The target is glutaredoxin from Gammaproteobacteria, in a sequence that may be only one domain of the protein.

Target sequence: MSDKVKITMYASEYCSYCMAARMLLKKKGVDYDEVLVTDDPALREEMERRSNRTSVPQIFIADQAIGGFDELYELEESGELDRILNQQQDITSN

Starting antibody Fv, with heavy chain (HC) and light chain (LC) variable domains: VH: EVQLQQSGAELVKPGASVKLSCTASGFTSSVISIHWVKQRPEKGLEWIGRIILEFLIAKYDPKFQDKATITADTSSNTAYLQLSSLTSEDTAVYYCAGVGTGPMKYWGQGTTLTVSS VL: DIQMTQSPASLSASVGETVTITCRASGNINSLLAWYQQKQGKSPQLLVYNANTLADGVPSRFSGSGSGTQYSLKINSLQPEDFGSYYCQHYKITPLTFGGGTKLEIK

Backbone model:
């Protein structure tokens, strides 16, 4: 319960793919830190450095670069996203 | 539980375009995406692409990027495959398949496309 | 892109025999693999998913196994209705790809 995986999403307010990513993460019931890069060159540079990409959204799970919405959705579609999100829950098992 | 009904066989001339349809019925909430698969006689199955129904976002195998256009109308639970600039290489059976998570669980009956002079 | 190499391409066997079909992926697909059966003139039908899970209604004489890049479909006690073609397919990452198929003929 307290061992939630760390999720960060670089996004903008007016991006349709960012909206889709927010909706997917909300459906999965996970919390995430959103970094808005709109009109912020330093945050955009940080996103580009971490992701090696220039477009939003960019999603990180446990500090691993997932990519944008397409990559996040592929993990959901395959069932792999649930496996990744549930890795931390097994830590509390004794 | 989910049924996928595809449009009927097509006989078309080279250079034309065609639009195939795939309509879902039953417990359609279990279908998150519609995939399109090509099968030529004595050839295997080739994935063309898929569309995510909630967002209407399509993705293609690069081999089909300039040949195929996948769209959908969620009000009628129908996905479409449009094929352009038809050649004899496009003669095949085309399947739609419904995916929730993981495998292609629901398959349409297939649509035979014949491209002939 | 991940390619699937399926073998054999064709197979002839008698009713009651056990057969095994294999697929090799060019990269790790983490057990995200399905097997389909296609009877002559019909659509493919899901047999196995996640490498080893039987789809609903599939007889227990079918079983899947494997991990990483190597996978197998086993059919015990072959029945006349098992005649047809079999395909593996990964769903790890797009583009999704199928094996070349195995045509199973019953003697």

The structures and the outcomes below all come from computer predictions; none has been measured at the bench. Residues are numbered sequentially along each chain as shown.

The first design makes a single swap in CDR-H2 of the starting antibody, HC R50H. It ranks far lower than the start, which remains the running best. In the start, HC R50 forms a salt bridge with target E77. With H50 the model finds no placement it can trust, so there are no new contacts to compare. Histidine is smaller than arginine and mostly uncharged at neutral pH, so it is probably a poor partner for the acidic E77.

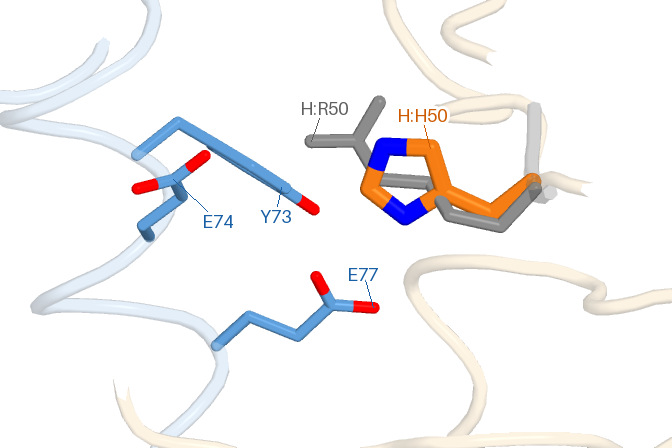
Close-up of HC R50H with target residues Y73, E74 and E77, the old side chain in gray, the new one in orange and the target in blue. Each close-up shows one of several predicted models, with close polar atoms joined by dashes; some don't hold up in repeat predictions, and the text doesn't count them.

The next design moves to CDR-H1 with HC S33G. Its rank is about the same as that of the start, and the swap is not kept. S33 hydrogen-bonds to target E77, while G33, which has no side chain, makes no lasting contact with the target. The loss of this bond seems to cost little, perhaps because other binder residues also hold E77.

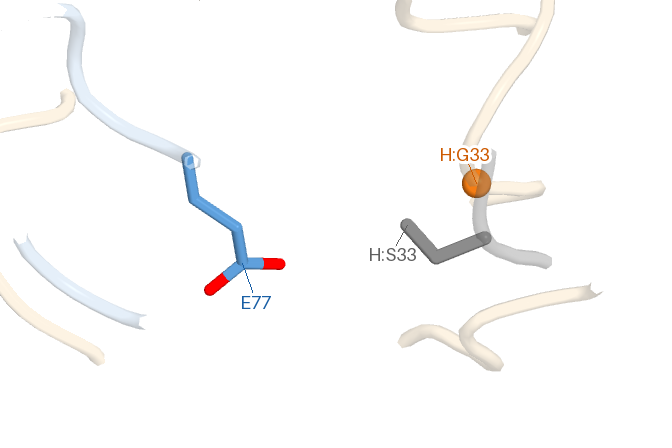
Close-up of HC S33G beside target residue E77.

Two light-chain swaps come together in the third design: LC L32V in CDR-L1 and LC I93A in CDR-L3. The pair is predicted to stabilize the complex, and both swaps are carried forward in a new running best. V32 keeps the contacts that L32 made with target S78 and E80, and residue 93 only grazes target E74 before and after. Elsewhere, LC K92 now lies against E80 as well as pairing with its charge, while HC K59 gives up its salt bridge with E74. These contacts do not clearly explain the gain, and the design cannot say which swap brings it.

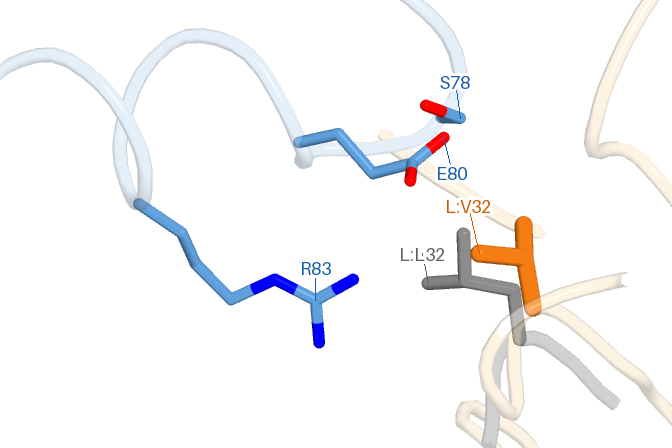
Close-up of LC L32V with target residues S78, E80 and R83.

HC position 50 is tried again, this time as R50W. The modelled interaction becomes far weaker, and the running best stands. There, R50 lies against target Y73 and forms its salt bridge with E77; for W50 the model gives no reliable placement. Tryptophan is large and aromatic, which might have suited Y73, but it carries no charge to offer E77. The same lack of a full positive charge could account for the poor result with histidine.

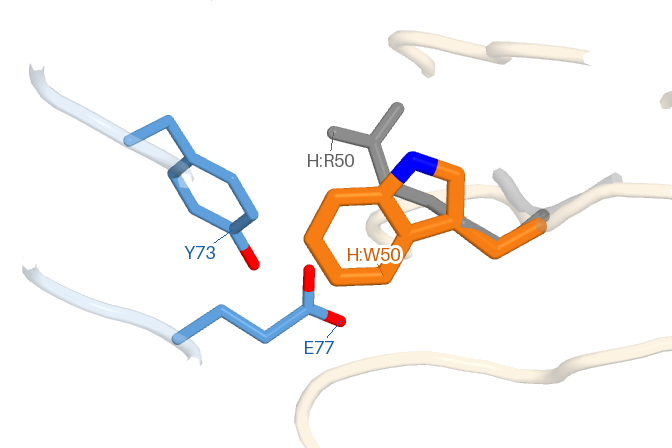
Close-up of HC R50W, with the variant laid onto the earlier design's pose, near target residues Y73 and E77.

In CDR-L3, the following design swaps LC K92N. It ranks far lower than the running best and is set aside. K92 lies along target E80 and forms a salt bridge with it, whereas the asparagine variant has no dependable modelled pose. Asparagine is polar but shorter and neutral, so the likely loss is the charge pairing with E80.

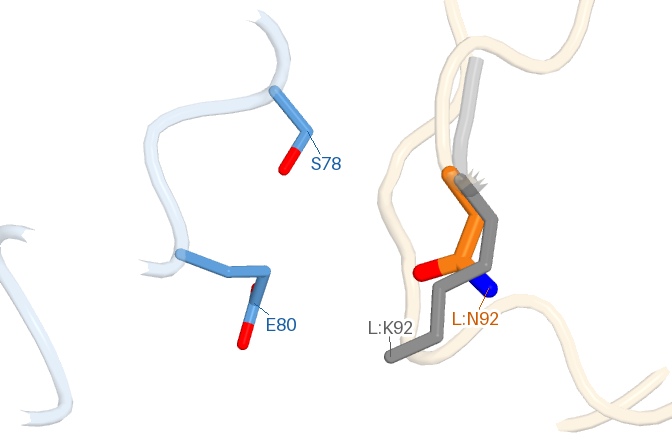
Close-up of LC K92N with target residues S78 and E80.

The neighbouring CDR-L1 loop is changed next, by LC N30L. This swap is predicted to destabilize the complex strongly, so N30 stays. In the running best, N30 hydrogen-bonds to target E80; with L30 the model no longer settles on a credible arrangement. Leucine's side chain is greasy and cannot hydrogen-bond, which probably makes it a bad match for a charged glutamate.

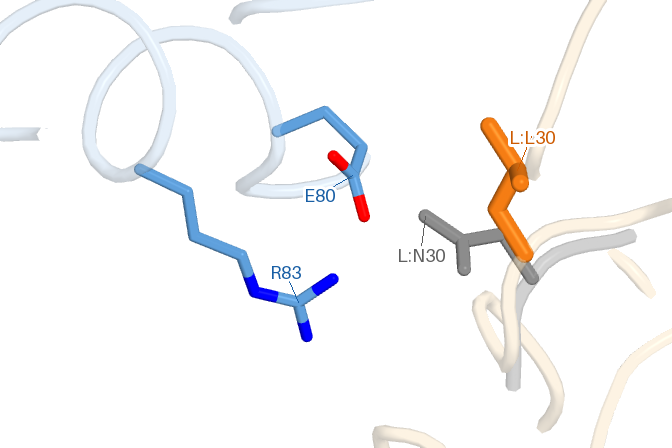
Close-up of LC N30L with target residues E80 and R83.

Another design joins two heavy-chain swaps, I52Q in CDR-H2 and G102R in CDR-H3. Together they rank lower than the running best, and neither is kept. I52 sits against target F69 and Y73, but Q52 retains only the contact with Y73. G102 forms a backbone-to-backbone hydrogen bond with target E77, and R102 has no stable contact in its place. Polar glutamine is plausibly less at home beside F69, yet the lost backbone bond could matter as much, and this design cannot separate the two.

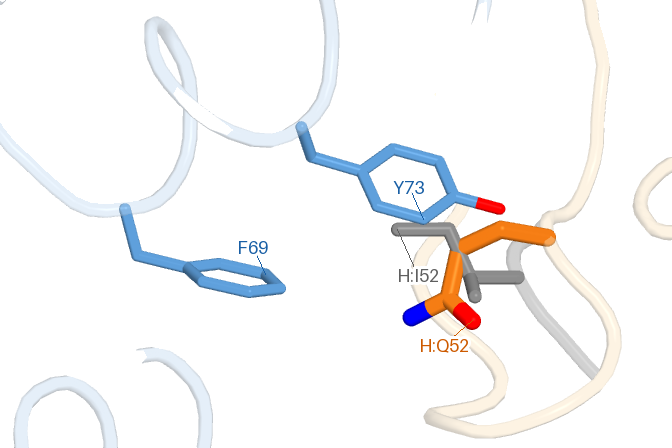
Close-up of HC I52Q with target residues F69 and Y73.

Back in CDR-H1, the swap is HC H35F. The predicted rank hardly moves, and H35 is retained. In the running best H35 only brushes target E77, and F35 does the same. Around it, HC K59 trades a salt bridge with target D70 for one with E74, HC T101 gains contact with E76, and LC N30 loses its hydrogen bond to E80. With so little contact at position 35 itself, a small effect is unsurprising, though the shifts elsewhere may also offset one another.

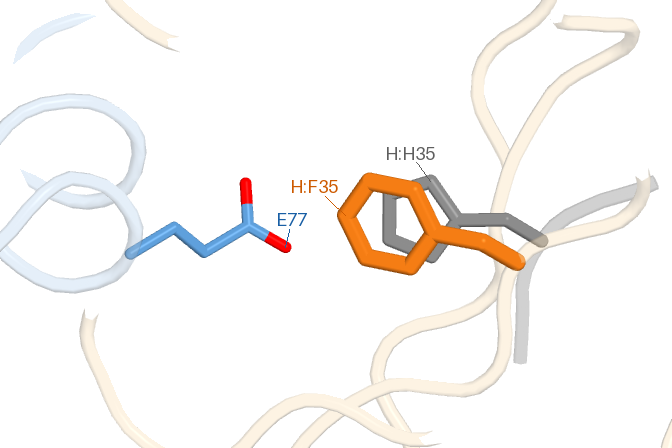
Close-up of HC H35F beside target residue E77.

The next design changes one residue of CDR-L3, LC L96Y. It ranks higher than the running best and replaces it, so Y96 is carried forward. L96 has no lasting contact with the target, while Y96 both hydrogen-bonds to target E77 and lies against it. HC K59 also gains contact with D70. Tyrosine combines an aromatic ring with a polar hydroxyl, which probably lets it use a spot that leucine leaves idle.

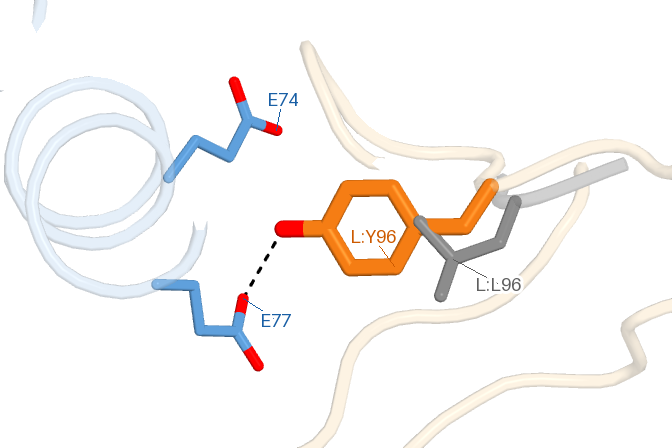
Close-up of LC L96Y with target residues E74 and E77.

HC I52Y in CDR-H2 is then paired with LC Y96N in CDR-L3. The modelled interaction gets weaker, and the running best keeps I52 and Y96. Y52 still touches target Y73 but loses F69, N96 makes none of the contacts with E77 that Y96 supplied, and HC K59 no longer lies against D70. Asparagine is polar but smaller than tyrosine and has no ring, which may be why it fails to replace Y96. How much of the decline belongs to Y52 remains unknown.

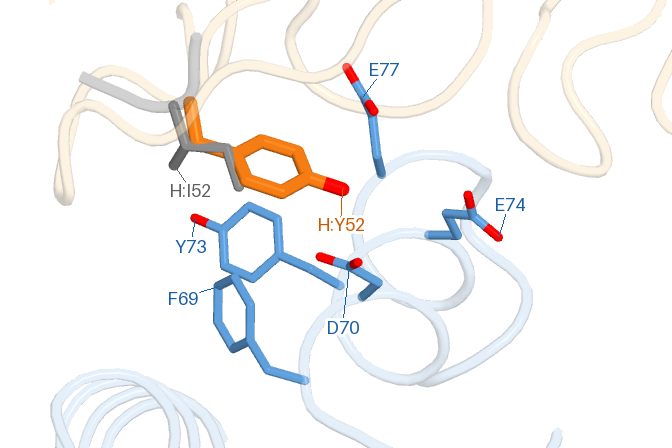
Close-up of HC I52Y with target residues F69, D70, Y73, E74 and E77.

Two swaps to arginine follow in one design, HC G102R in CDR-H3 and LC K92R in CDR-L3. The pair is predicted to destabilize the complex, and both are dropped. R92 reproduces what K92 does, lying along target E80 and forming the same salt bridge, as expected for another long, positively charged side chain. R102, by contrast, lacks the backbone hydrogen bond that G102 makes with E77. HC R50 gains contact with E77, and HC K59 loses its contact with D70 beyond the salt bridge. The contacts point towards R102 as the likelier problem, without proving it.

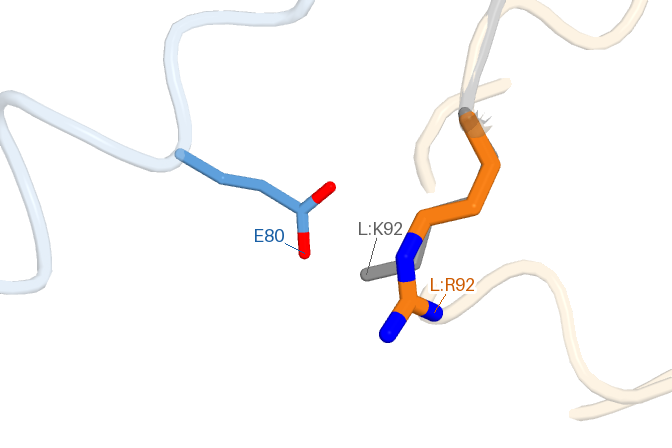
Close-up of LC K92R with target residue E80.

A further design combines HC K59Y in CDR-H2 with LC Y91K in CDR-L3. It falls far below the running best, which is unchanged. K59 lies against target D70 and forms a salt bridge with it; Y59 has no steady partner. Y91 rests on target S78, and K91 shifts to E77 instead. HC R50 picks up contact with Y73, evidently without making up the deficit. Neutral tyrosine cannot replace lysine's charge pairing with D70, a plausible part of the loss, but the share due to K91 cannot be told apart.

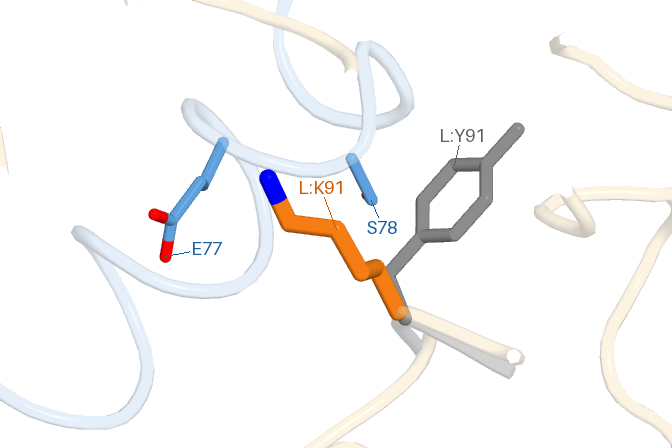
Close-up of LC Y91K with target residues E77 and S78.

HC L56G in CDR-H2 and LC A93I in CDR-L3 are tested together, the second restoring the starting residue. This design ranks level with the running best, and A93 and L56 both stay. Position 56 has no stable target contact as leucine or glycine, and position 93 only skims target E74 as alanine or isoleucine. HC R50 gains contact with Y73. The simplest reading is that neither side chain matters much here, although opposite small effects could cancel.

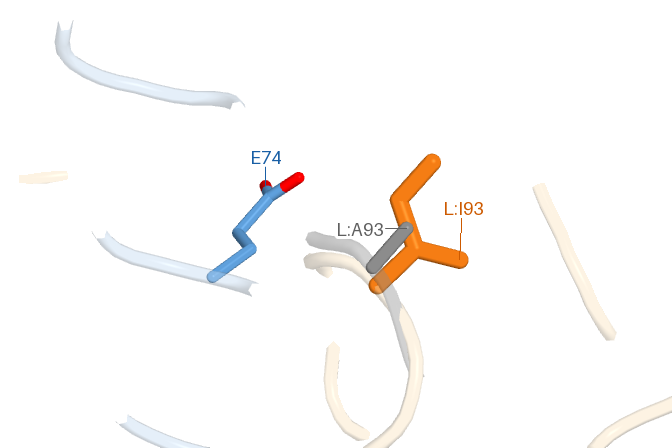
Close-up of LC A93I with target residue E74.

In CDR-H1, the swap under test is HC V31I. It leaves the predicted rank essentially unchanged and is not adopted. Neither V31 nor I31 holds a lasting contact with the target, and the only listed difference is that HC K59 no longer lies against D70. Adding a little greasy bulk where nothing is touched would be expected to do little.

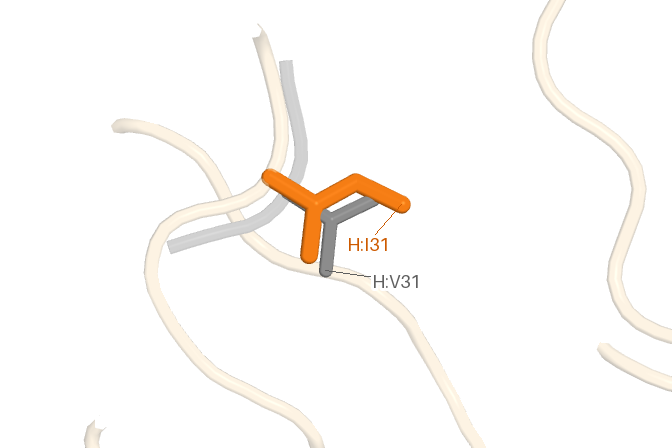
Close-up of HC V31I, with no target residue near enough to be drawn.

One residue along the same loop, the next design makes the swap HC I32E. It is predicted to stabilize the complex and becomes the new running best, with E32 carried forward. I32 only skims target Y73, whereas E32 forms a salt bridge with target K27. HC K59 loses its contact against D70 once more, but the rank still rises. The new pairing of opposite charges is the likely reason.

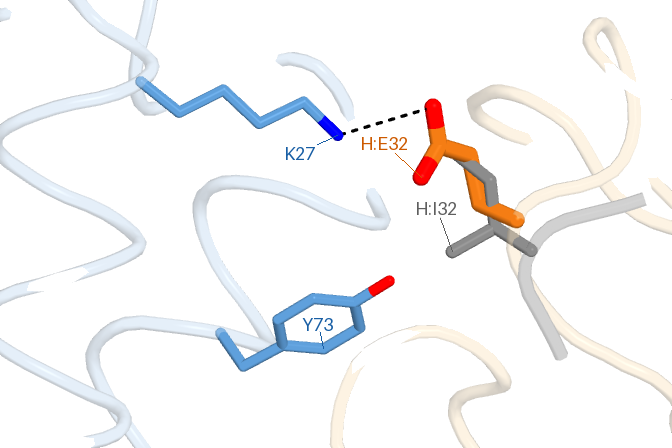
Close-up of HC I32E with target residues K27 and Y73.

This last design is the overall best. It differs from the start by HC I32E and LC L32V, I93A and L96Y, and is predicted to rank far higher, with moderate confidence in its modelled interface.

Final design, HC and LC: VH: EVQLQQSGAELVKPGASVKLSCTASGFTSSVESIHWVKQRPEKGLEWIGRIILEFLIAKYDPKFQDKATITADTSSNTAYLQLSSLTSEDTAVYYCAGVGTGPMKYWGQGTTLTVSS VL: DIQMTQSPASLSASVGETVTITCRASGNINSVLAWYQQKQGKSPQLLVYNANTLADGVPSRFSGSGSGTQYSLKINSLQPEDFGSYYCQHYKATPYTFGGGTKLEIK

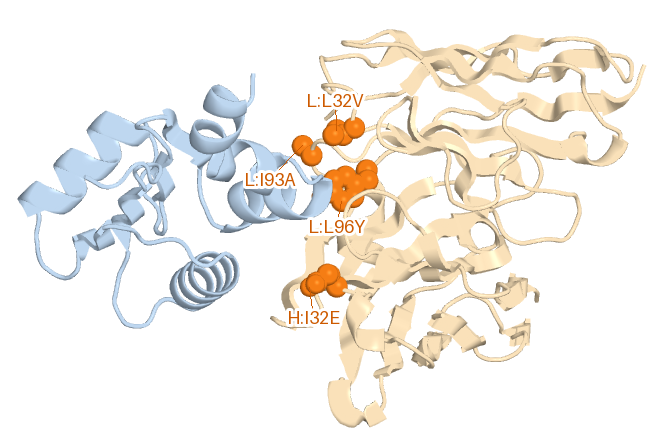
The whole final complex, with the target in pale blue, the binder in pale orange and the side chains that differ from the start as orange spheres.

What the predictions favor against this target is a binder that answers its charges. Target E77 is the centre of the site, and HC position 50 wants arginine there: histidine and tungsten-like bulk in the form of tryptophan both fare far worse. LC position 96 favors tyrosine, which reaches E77 where leucine does not. Target E80 calls for a polar residue at LC 30 and a long, positive one at LC 92; leucine and asparagine, respectively, are costly, while arginine at 92 keeps the salt bridge but has been tried only alongside another swap. Target K27 welcomes an acid at HC 32, beside the one already modelled at HC E54.

Other lessons are less certain. HC 52 seems to prefer isoleucine against F69 and Y73, and HC 59 a lysine near D70 and E74, but each was varied only in company. Glycine at HC 102 looks worth keeping, since both designs with arginine there lose its backbone bond and rank lower, again with a second swap present. HC 33 and 35 tolerate the changes tried despite lying near E77, and HC 31 is similarly indifferent. HC 56 and LC 93 also appear permissive, as far as a paired test can show. Valine at LC 32 belongs to a favorable pair, but its own contribution is unproven. The main things to avoid are removing a charge that faces an opposite one, and putting a greasy side chain where E80 needs a polar partner.